Scientist: A phenylalanine on a strand lies beside the hydrophobic face of a helix at this site. The target is a DUF6894 domain-containing protein from Nitrobacteraceae, and the binder is a nanobody, numbered sequentially rather than by an antibody scheme.

Target: MPMYFFRISSGRYAGASDQGSEFESREAAWAEMTKVCGNLLASISRSLKQNAEWQMEMLDETRKPVFRIRLVAESVG

Starting nanobody: QLQLVESGGGLVQAGGSLRLSCTASGSPITYGWFRQGPGKEREFVASIIDLAGVTYYADSVKGRFTISRDNAKNTLYLQMNSLKSEDTAVYYCAADDPVGLTEDYAHWGKGTRVTVSS

Co-folded model of the target and the binder:
Amino acid sequence: MPMYFFRISSGRYAGASDQGSEFESREAAWAEMTKVCGNLLASISRSLKQNAEWQMEMLDETRKPVFRIRLVAESVG
Amino acid sequence: QLQLVESGGGLVQAGGSLRLSCTASGSPITYGWFRQGPGKEREFVASIIDLAGVTYYADSVKGRFTISRDNAKNTLYLQMNSLKSEDTAVYYCAADDPVGLTEDYAHWGKGTRVTVSS
Repeated sequence: MPMYFFRISSGRYAGASDQGSEFESREAAWAEMTKVCGNLLASISRSLKQNAEWQMEMLDETRKPVFRIRLVAESVG
Repeated sequence: QLQLVESGGGLVQAGGSLRLSCTASGSPITYGWFRQGPGKEREFVASIIDLAGVTYYADSVKGRFTISRDNAKNTLYLQMNSLKSEDTAVYYCAADDPVGLTEDYAHWGKGTRVTVSS
């Protein structure tokens, strides 16, 4: 079963999983990641300041990013 | 309403270890530990997200403290090793912040006191 790690960052702050988790497939890991992101969306939107970003990355066994979700807030005009 | 109850605080000698627990009445996605020392503002200690055990630590506790959770018991833990006098504080459990570094958590416990003596 493939193993993945996850990393979340917002501005200058970043954190990552210390231990990986096994998933049935890459697709199963992506589905879990997107579900968690959706469940956190209200909380993310409360903390997402002007001209800021929040992101979540899925990392493979070598800690290389293979999937990324980014939420970006920009002041336009 | 989610209830959070901390326990495990006490008096411990410098260099010693202590494990804090926080029991939740539900299953939050994100947990955090904060602390407030004498005459200081509350500060972030550690957090964990229900996504493959993603954890965050304040620089002052990295390598000494370990956050973990037991989903079957709805319980959050903070293992504190190599304690220093500056770790003396009331420790608070909190839940439901997406990054774990803000004071914008939705739910807070009443706190448990940790005193580190030299």

Colleague: That is target F6, contacted by L51, A52 and V54 in the binder's second loop, CDR2. Binder I29 in CDR1 meets target helix residues N39 and L40, while P98 in CDR3 meets target S43 and I44. Every structure and binding effect here is computed, not measured.

Scientist: What does L51I/A52V do?

Colleague: Expected binding is about the same, so the start remains the incumbent, our best design so far. Valine at 52 keeps target F6 and adds V36, but isoleucine at 51 loses target F6 and M56. The pose shifts, and gains may offset losses.

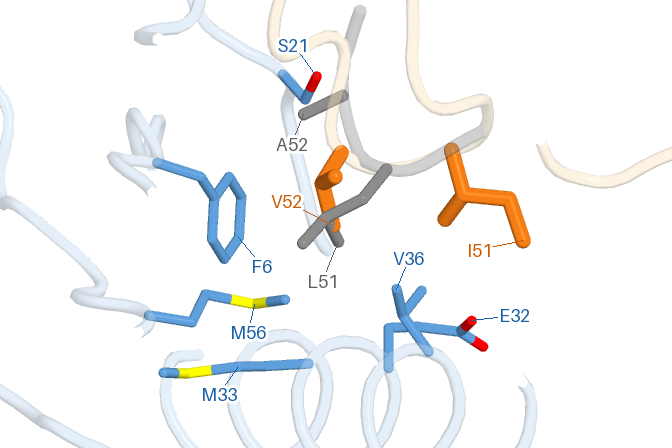
L51I/A52V near target F6, V36 and M56, with old side chains gray, new ones orange and target residues blue. In every panel, a dashed line is a polar contact in that particular model; the text goes by what most predictions agree on, which may be fewer bonds.

Scientist: And A52V/G100M?

Colleague: It is expected to be neither a stronger nor a weaker binder. Valine again bridges target F6 and V36, while the CDR3 methionine finds no lasting partner.

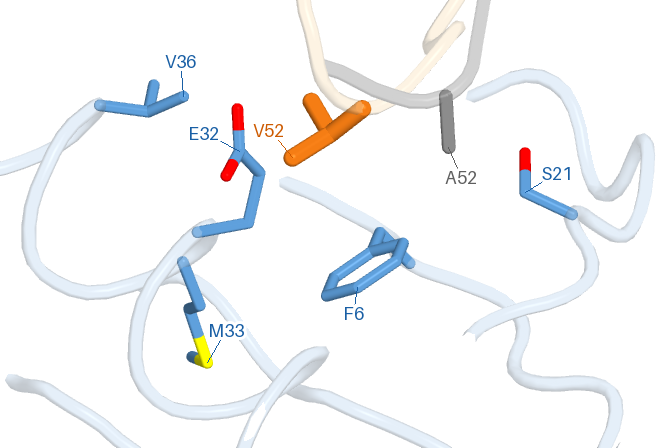
A52V beside target F6 and V36.

Scientist: What about A52V/P98G/G100M?

Colleague: This variant is expected to be a stronger binder and becomes the incumbent. Position 98 gives up its packing against target S43 and I44, but the pose shifts and binder M100 settles against target L40 and W54. Only P98G separates this from the previous variant, so removing the rigid proline plausibly lets the loop place its methionine.

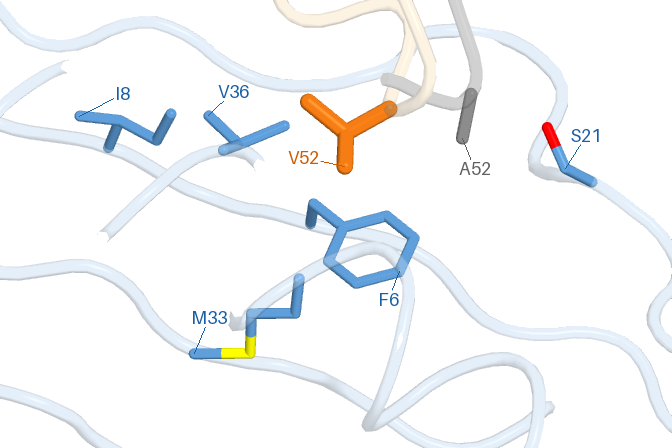
A52V with target F6, I8 and V36.

Scientist: How does G53S/V54Y fare?

Colleague: A much weaker binder is expected, with no reliable pose. In the incumbent, V54 nestles among target F6, I8, G15 and A16. Tyrosine may be too large there, though losing the flexible glycine could also matter.

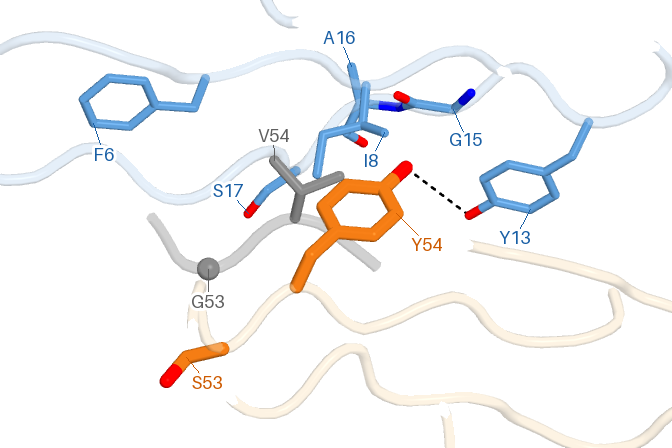
G53S/V54Y near target F6, I8, G15 and A16.

Scientist: What comes of D50W/V52K/V54Q/E103Q?

Colleague: It is expected to be a far weaker binder and cannot be placed with confidence. Both valines touching target F6 become charged or polar, probably a poor match for that hydrophobic surface, but no edit is isolated.

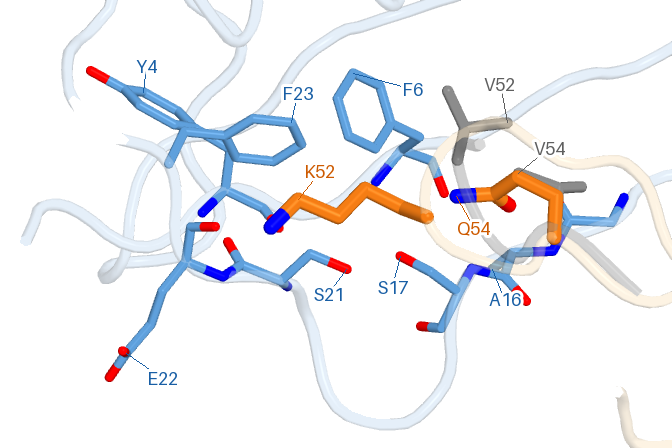
V52K and V54Q laid onto the incumbent's pose, near target F6 and A16.

Scientist: And P28M/L101D?

Colleague: We can expect a stronger binder, so both edits carry forward. Position 101 loses its packing against target Y13, and neither new side chain makes a steady contact. Elsewhere, binder I29 and I49 pick up target L40, and binder D97 gains a backbone hydrogen bond to target N39. The benefit may be indirect, through how the loops sit.

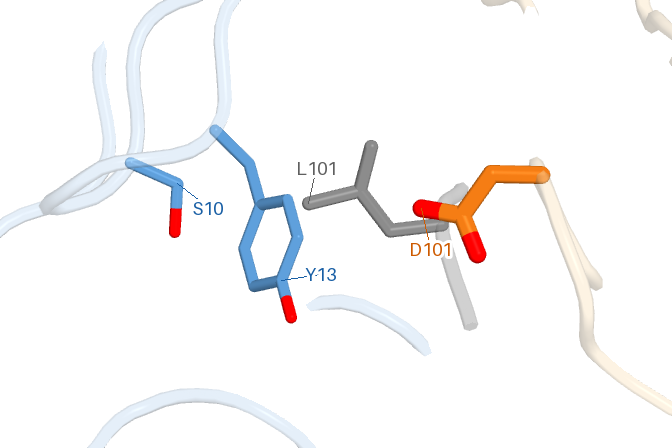
L101D near target S10 and Y13.

Scientist: What happens with I29V/Y105F/A106S?

Colleague: That is expected to be a weaker binder. The shorter residue 29 keeps target N39 but loses L40. Binder L51 trades target V36 for a backbone hydrogen bond to S21, and binder D97 loses its bond. Positions 105 and 106 have no steady target contact before or after, leaving their role unclear.

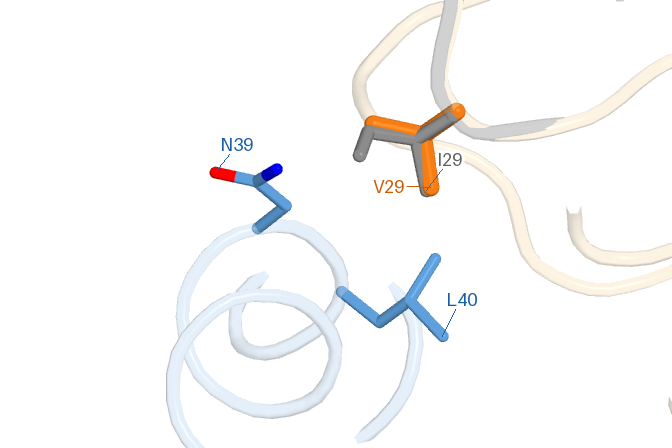
I29V beside target N39 and L40.

Scientist: How about T30R/L51E/G53I/G98R?

Colleague: The expectation is a much weaker binder. Glutamate at 51 abandons target V36, and neither arginine finds a firm partner. In a shifted pose, binder I53 reaches target F6 while binder V52 loses it. New hydrogen bonds from binder T55 to target loop residues S17 and D18 apparently cannot compensate.

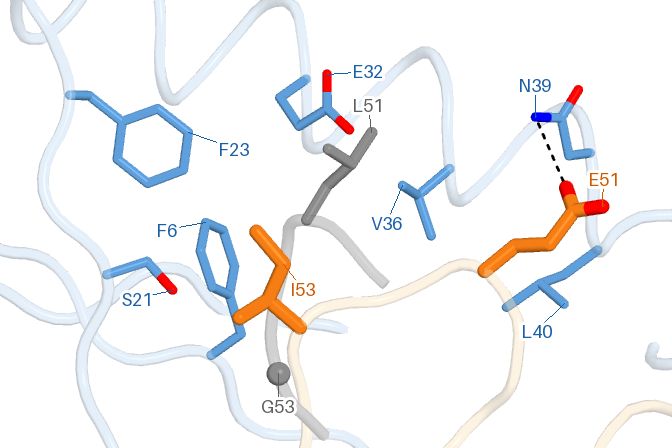
L51E and G53I near target F6, S21, V36 and N39.

Scientist: And V54Y/T55M/D97T/E103H?

Colleague: It is expected to be a far weaker binder, without a dependable pose. Tyrosine again replaces the snug valine. The incumbent's T55 pairs backbones with target A16, and its E103 forms a hydrogen bond to target S43 and a salt bridge with R46, so several attachments are at risk together.

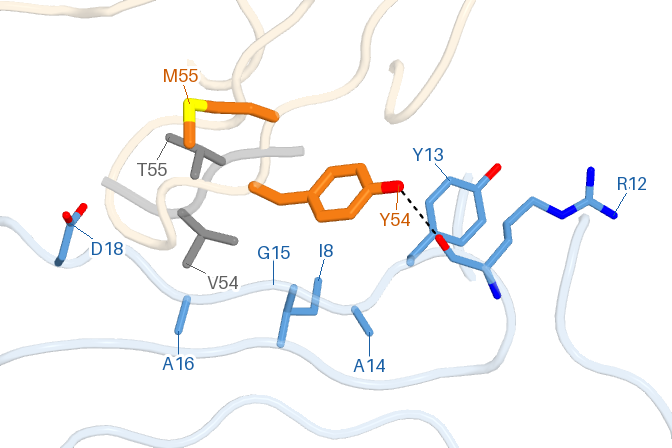
V54Y and T55M near target I8, G15 and A16.

Scientist: What does I29V/A106S give?

Colleague: A comparable binder is expected, and the incumbent stays. Here valine retains both target N39 and L40. The earlier variant differs only by Y105F, suggesting that losing the tyrosine hydroxyl hurts in this background, perhaps by altering the loop.

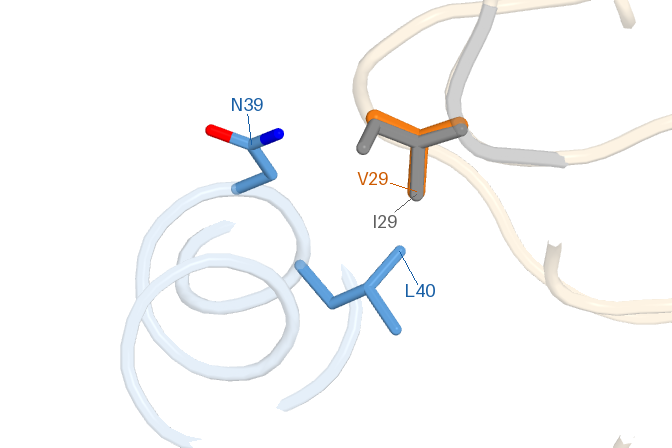
I29V with target N39 and L40.

Scientist: What about V52I/D97T/E103Q?

Colleague: This one is expected to be a weaker binder. Isoleucine adds target M56, but threonine only packs against target N39, without the hydrogen bond, and neutral glutamine loses the bonds to target S43 and R46. Binder D104 takes over the salt bridge, while binder I29 slips off target L40. The losses seem to outweigh the extra packing.

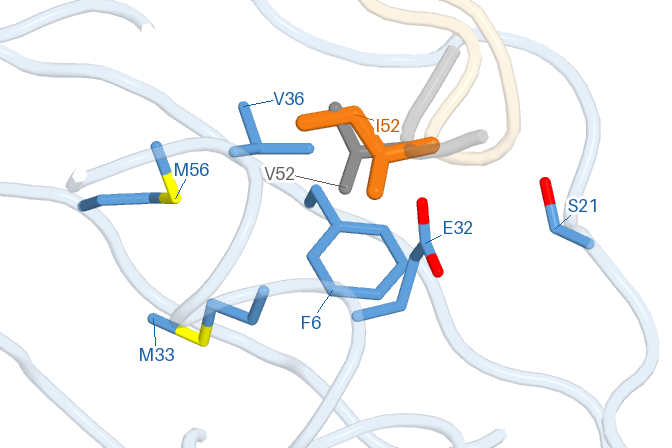
V52I near target F6, V36 and M56.

Scientist: How does T30F/L51W/D97Y compare?

Colleague: A far weaker binder is expected, and no trustworthy pose emerges. The original residues lie by target L40, V36 and N39, respectively. Three aromatic replacements may crowd that helix.

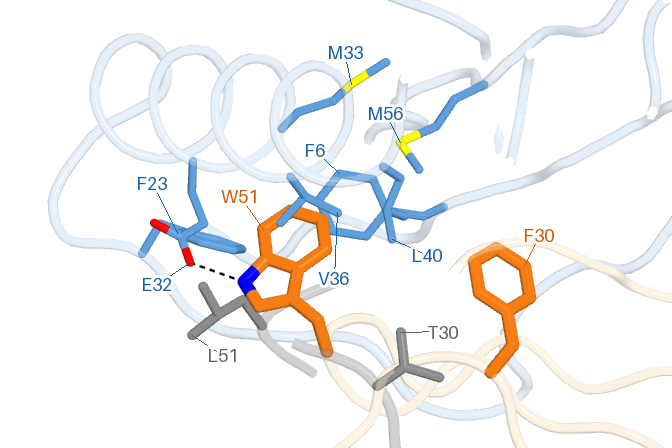
T30F and L51W near target F6, V36 and L40.

Scientist: And I49W/V54S/T55S/E103N?

Colleague: It is expected to be a much weaker binder, with its placement unresolved. Tryptophan may overfill the space beside target L40, serine at 54 offers little hydrophobic surface to target F6 and I8, and asparagine lacks the charge to pair with target R46. Any of these could contribute.

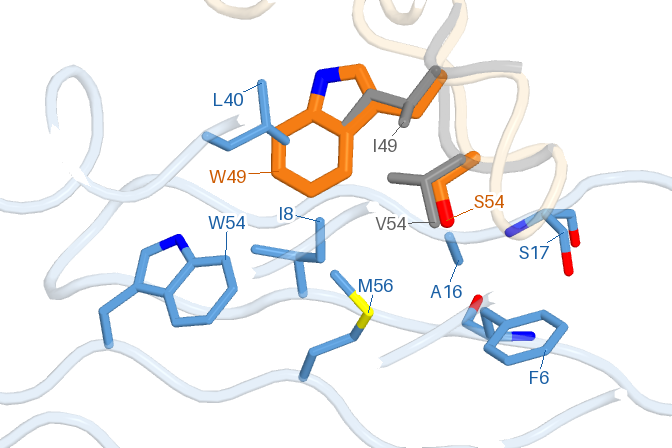
I49W and V54S laid onto the incumbent's pose, near target F6, I8 and L40.

Scientist: What follows from L51I/G53Y/V54T/G98V?

Colleague: Expect a much weaker binder. The pose moves, and threonine, shaped like valine but polar, keeps target G15 while losing F6, I8 and A16. Binder I51 adds target F6 and E32, and binder Y53 reaches target S17 and Q19, but binder I49 and V52 lose their helix contacts. Position 98 still only grazes the target.

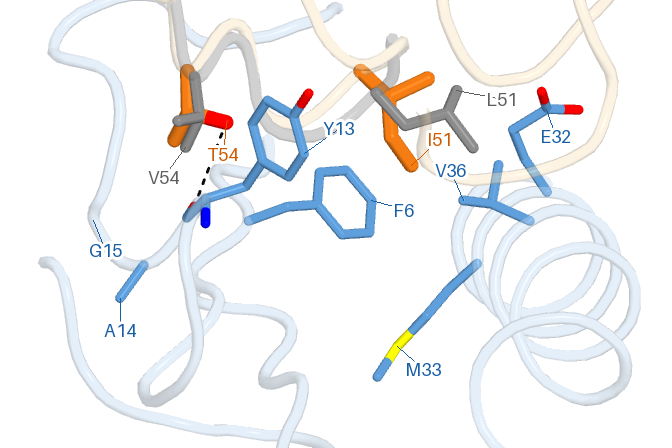
L51I and V54T near target F6, G15 and V36, with the old binder laid onto the new pose.

Scientist: How about I29V/G53R?

Colleague: It is expected to be an equally good binder, near enough, so the incumbent stands. Valine keeps target N39 and L40, and arginine merely brushes the target from A16 to S21. Position 53 can apparently tolerate a large side chain.

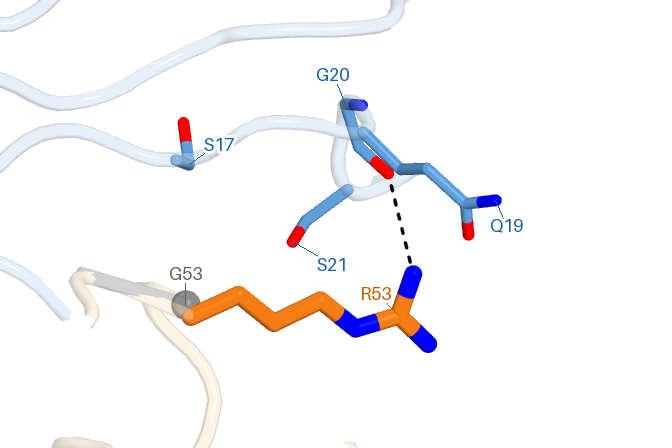
G53R near target S17, Q19, G20 and S21.

Scientist: And T30A/V99S?

Colleague: A weaker binder is expected. Both positions previously skim the helix; now alanine contacts target Y13 and serine makes a backbone hydrogen bond to target R46. However, binder D97 and E103 lose their bonds to the helix, which may cost more than these and other new contacts return.

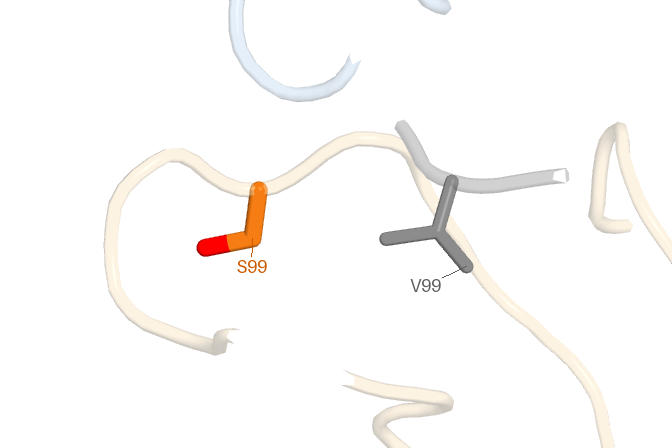
V99S with the old binder laid onto the new pose and no target residue close enough to draw.

Scientist: What does I29V/L51I/T102P/A106S do?

Colleague: It is expected to be a stronger binder and becomes the incumbent. Where leucine contacts target V36, isoleucine also reaches target F23 and E32, with a backbone hydrogen bond to S21. Binder D97 and E103 lose their bonds and V29 leaves target L40, but binder M100 gains a backbone hydrogen bond to target S43, and binder D104 pairs with target R46. Since I29V/A106S alone changes little, L51I, T102P or both probably matter. The proline has no steady contact but might stiffen CDR3.

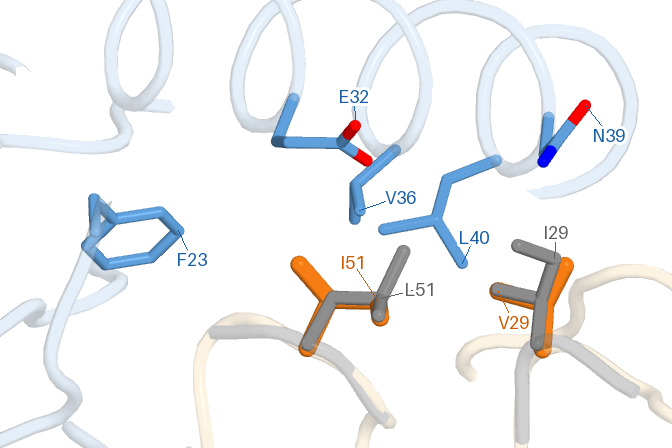
L51I and I29V near target F23, E32, V36 and N39.

Scientist: Which design is best overall?

Colleague: That one, carrying P28M/I29V/L51I/A52V/P98G/G100M/L101D/T102P/A106S. It is expected to be a far stronger binder than the start, with moderate confidence in its predicted interface.

Final nanobody: QLQLVESGGGLVQAGGSLRLSCTASGSMVTYGWFRQGPGKEREFVASIIDIVGVTYYADSVKGRFTISRDNAKNTLYLQMNSLKSEDTAVYYCAADDGVMDPEDYSHWGKGTRVTVSS

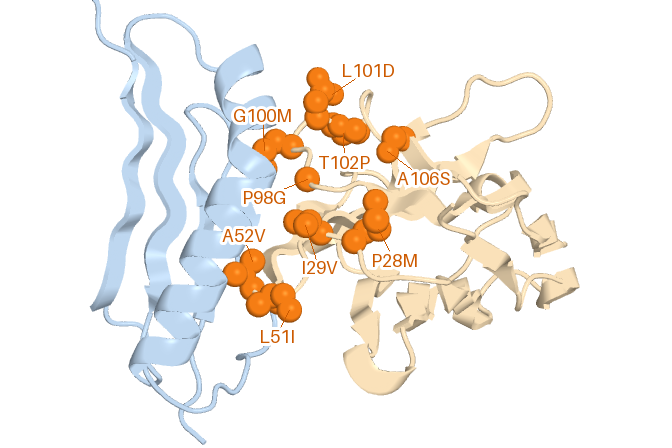
The final complex, with the target pale blue, the binder pale orange and side chains that differ from the start as orange spheres.

Scientist: What does this target want from a binder?

Colleague: The predictions favor compact hydrophobic side chains in CDR2: I51 against target F23 and V36, V52 between target F6 and V36, and V54 against target F6 and I8. Alongside, binder T55 pairs backbones with target A16, and binder Y56 covers target A14 and G15. Along the helix, they favor an aliphatic residue at 29 by target N39, glycine at 98 with methionine at 100 on target L40, and an acidic residue at 103 or 104 facing target R46.

They disfavor polar or aromatic replacements at 54, charges at 51 or 52, and bulky aromatics against the helix, though each warning rests on variants with several edits.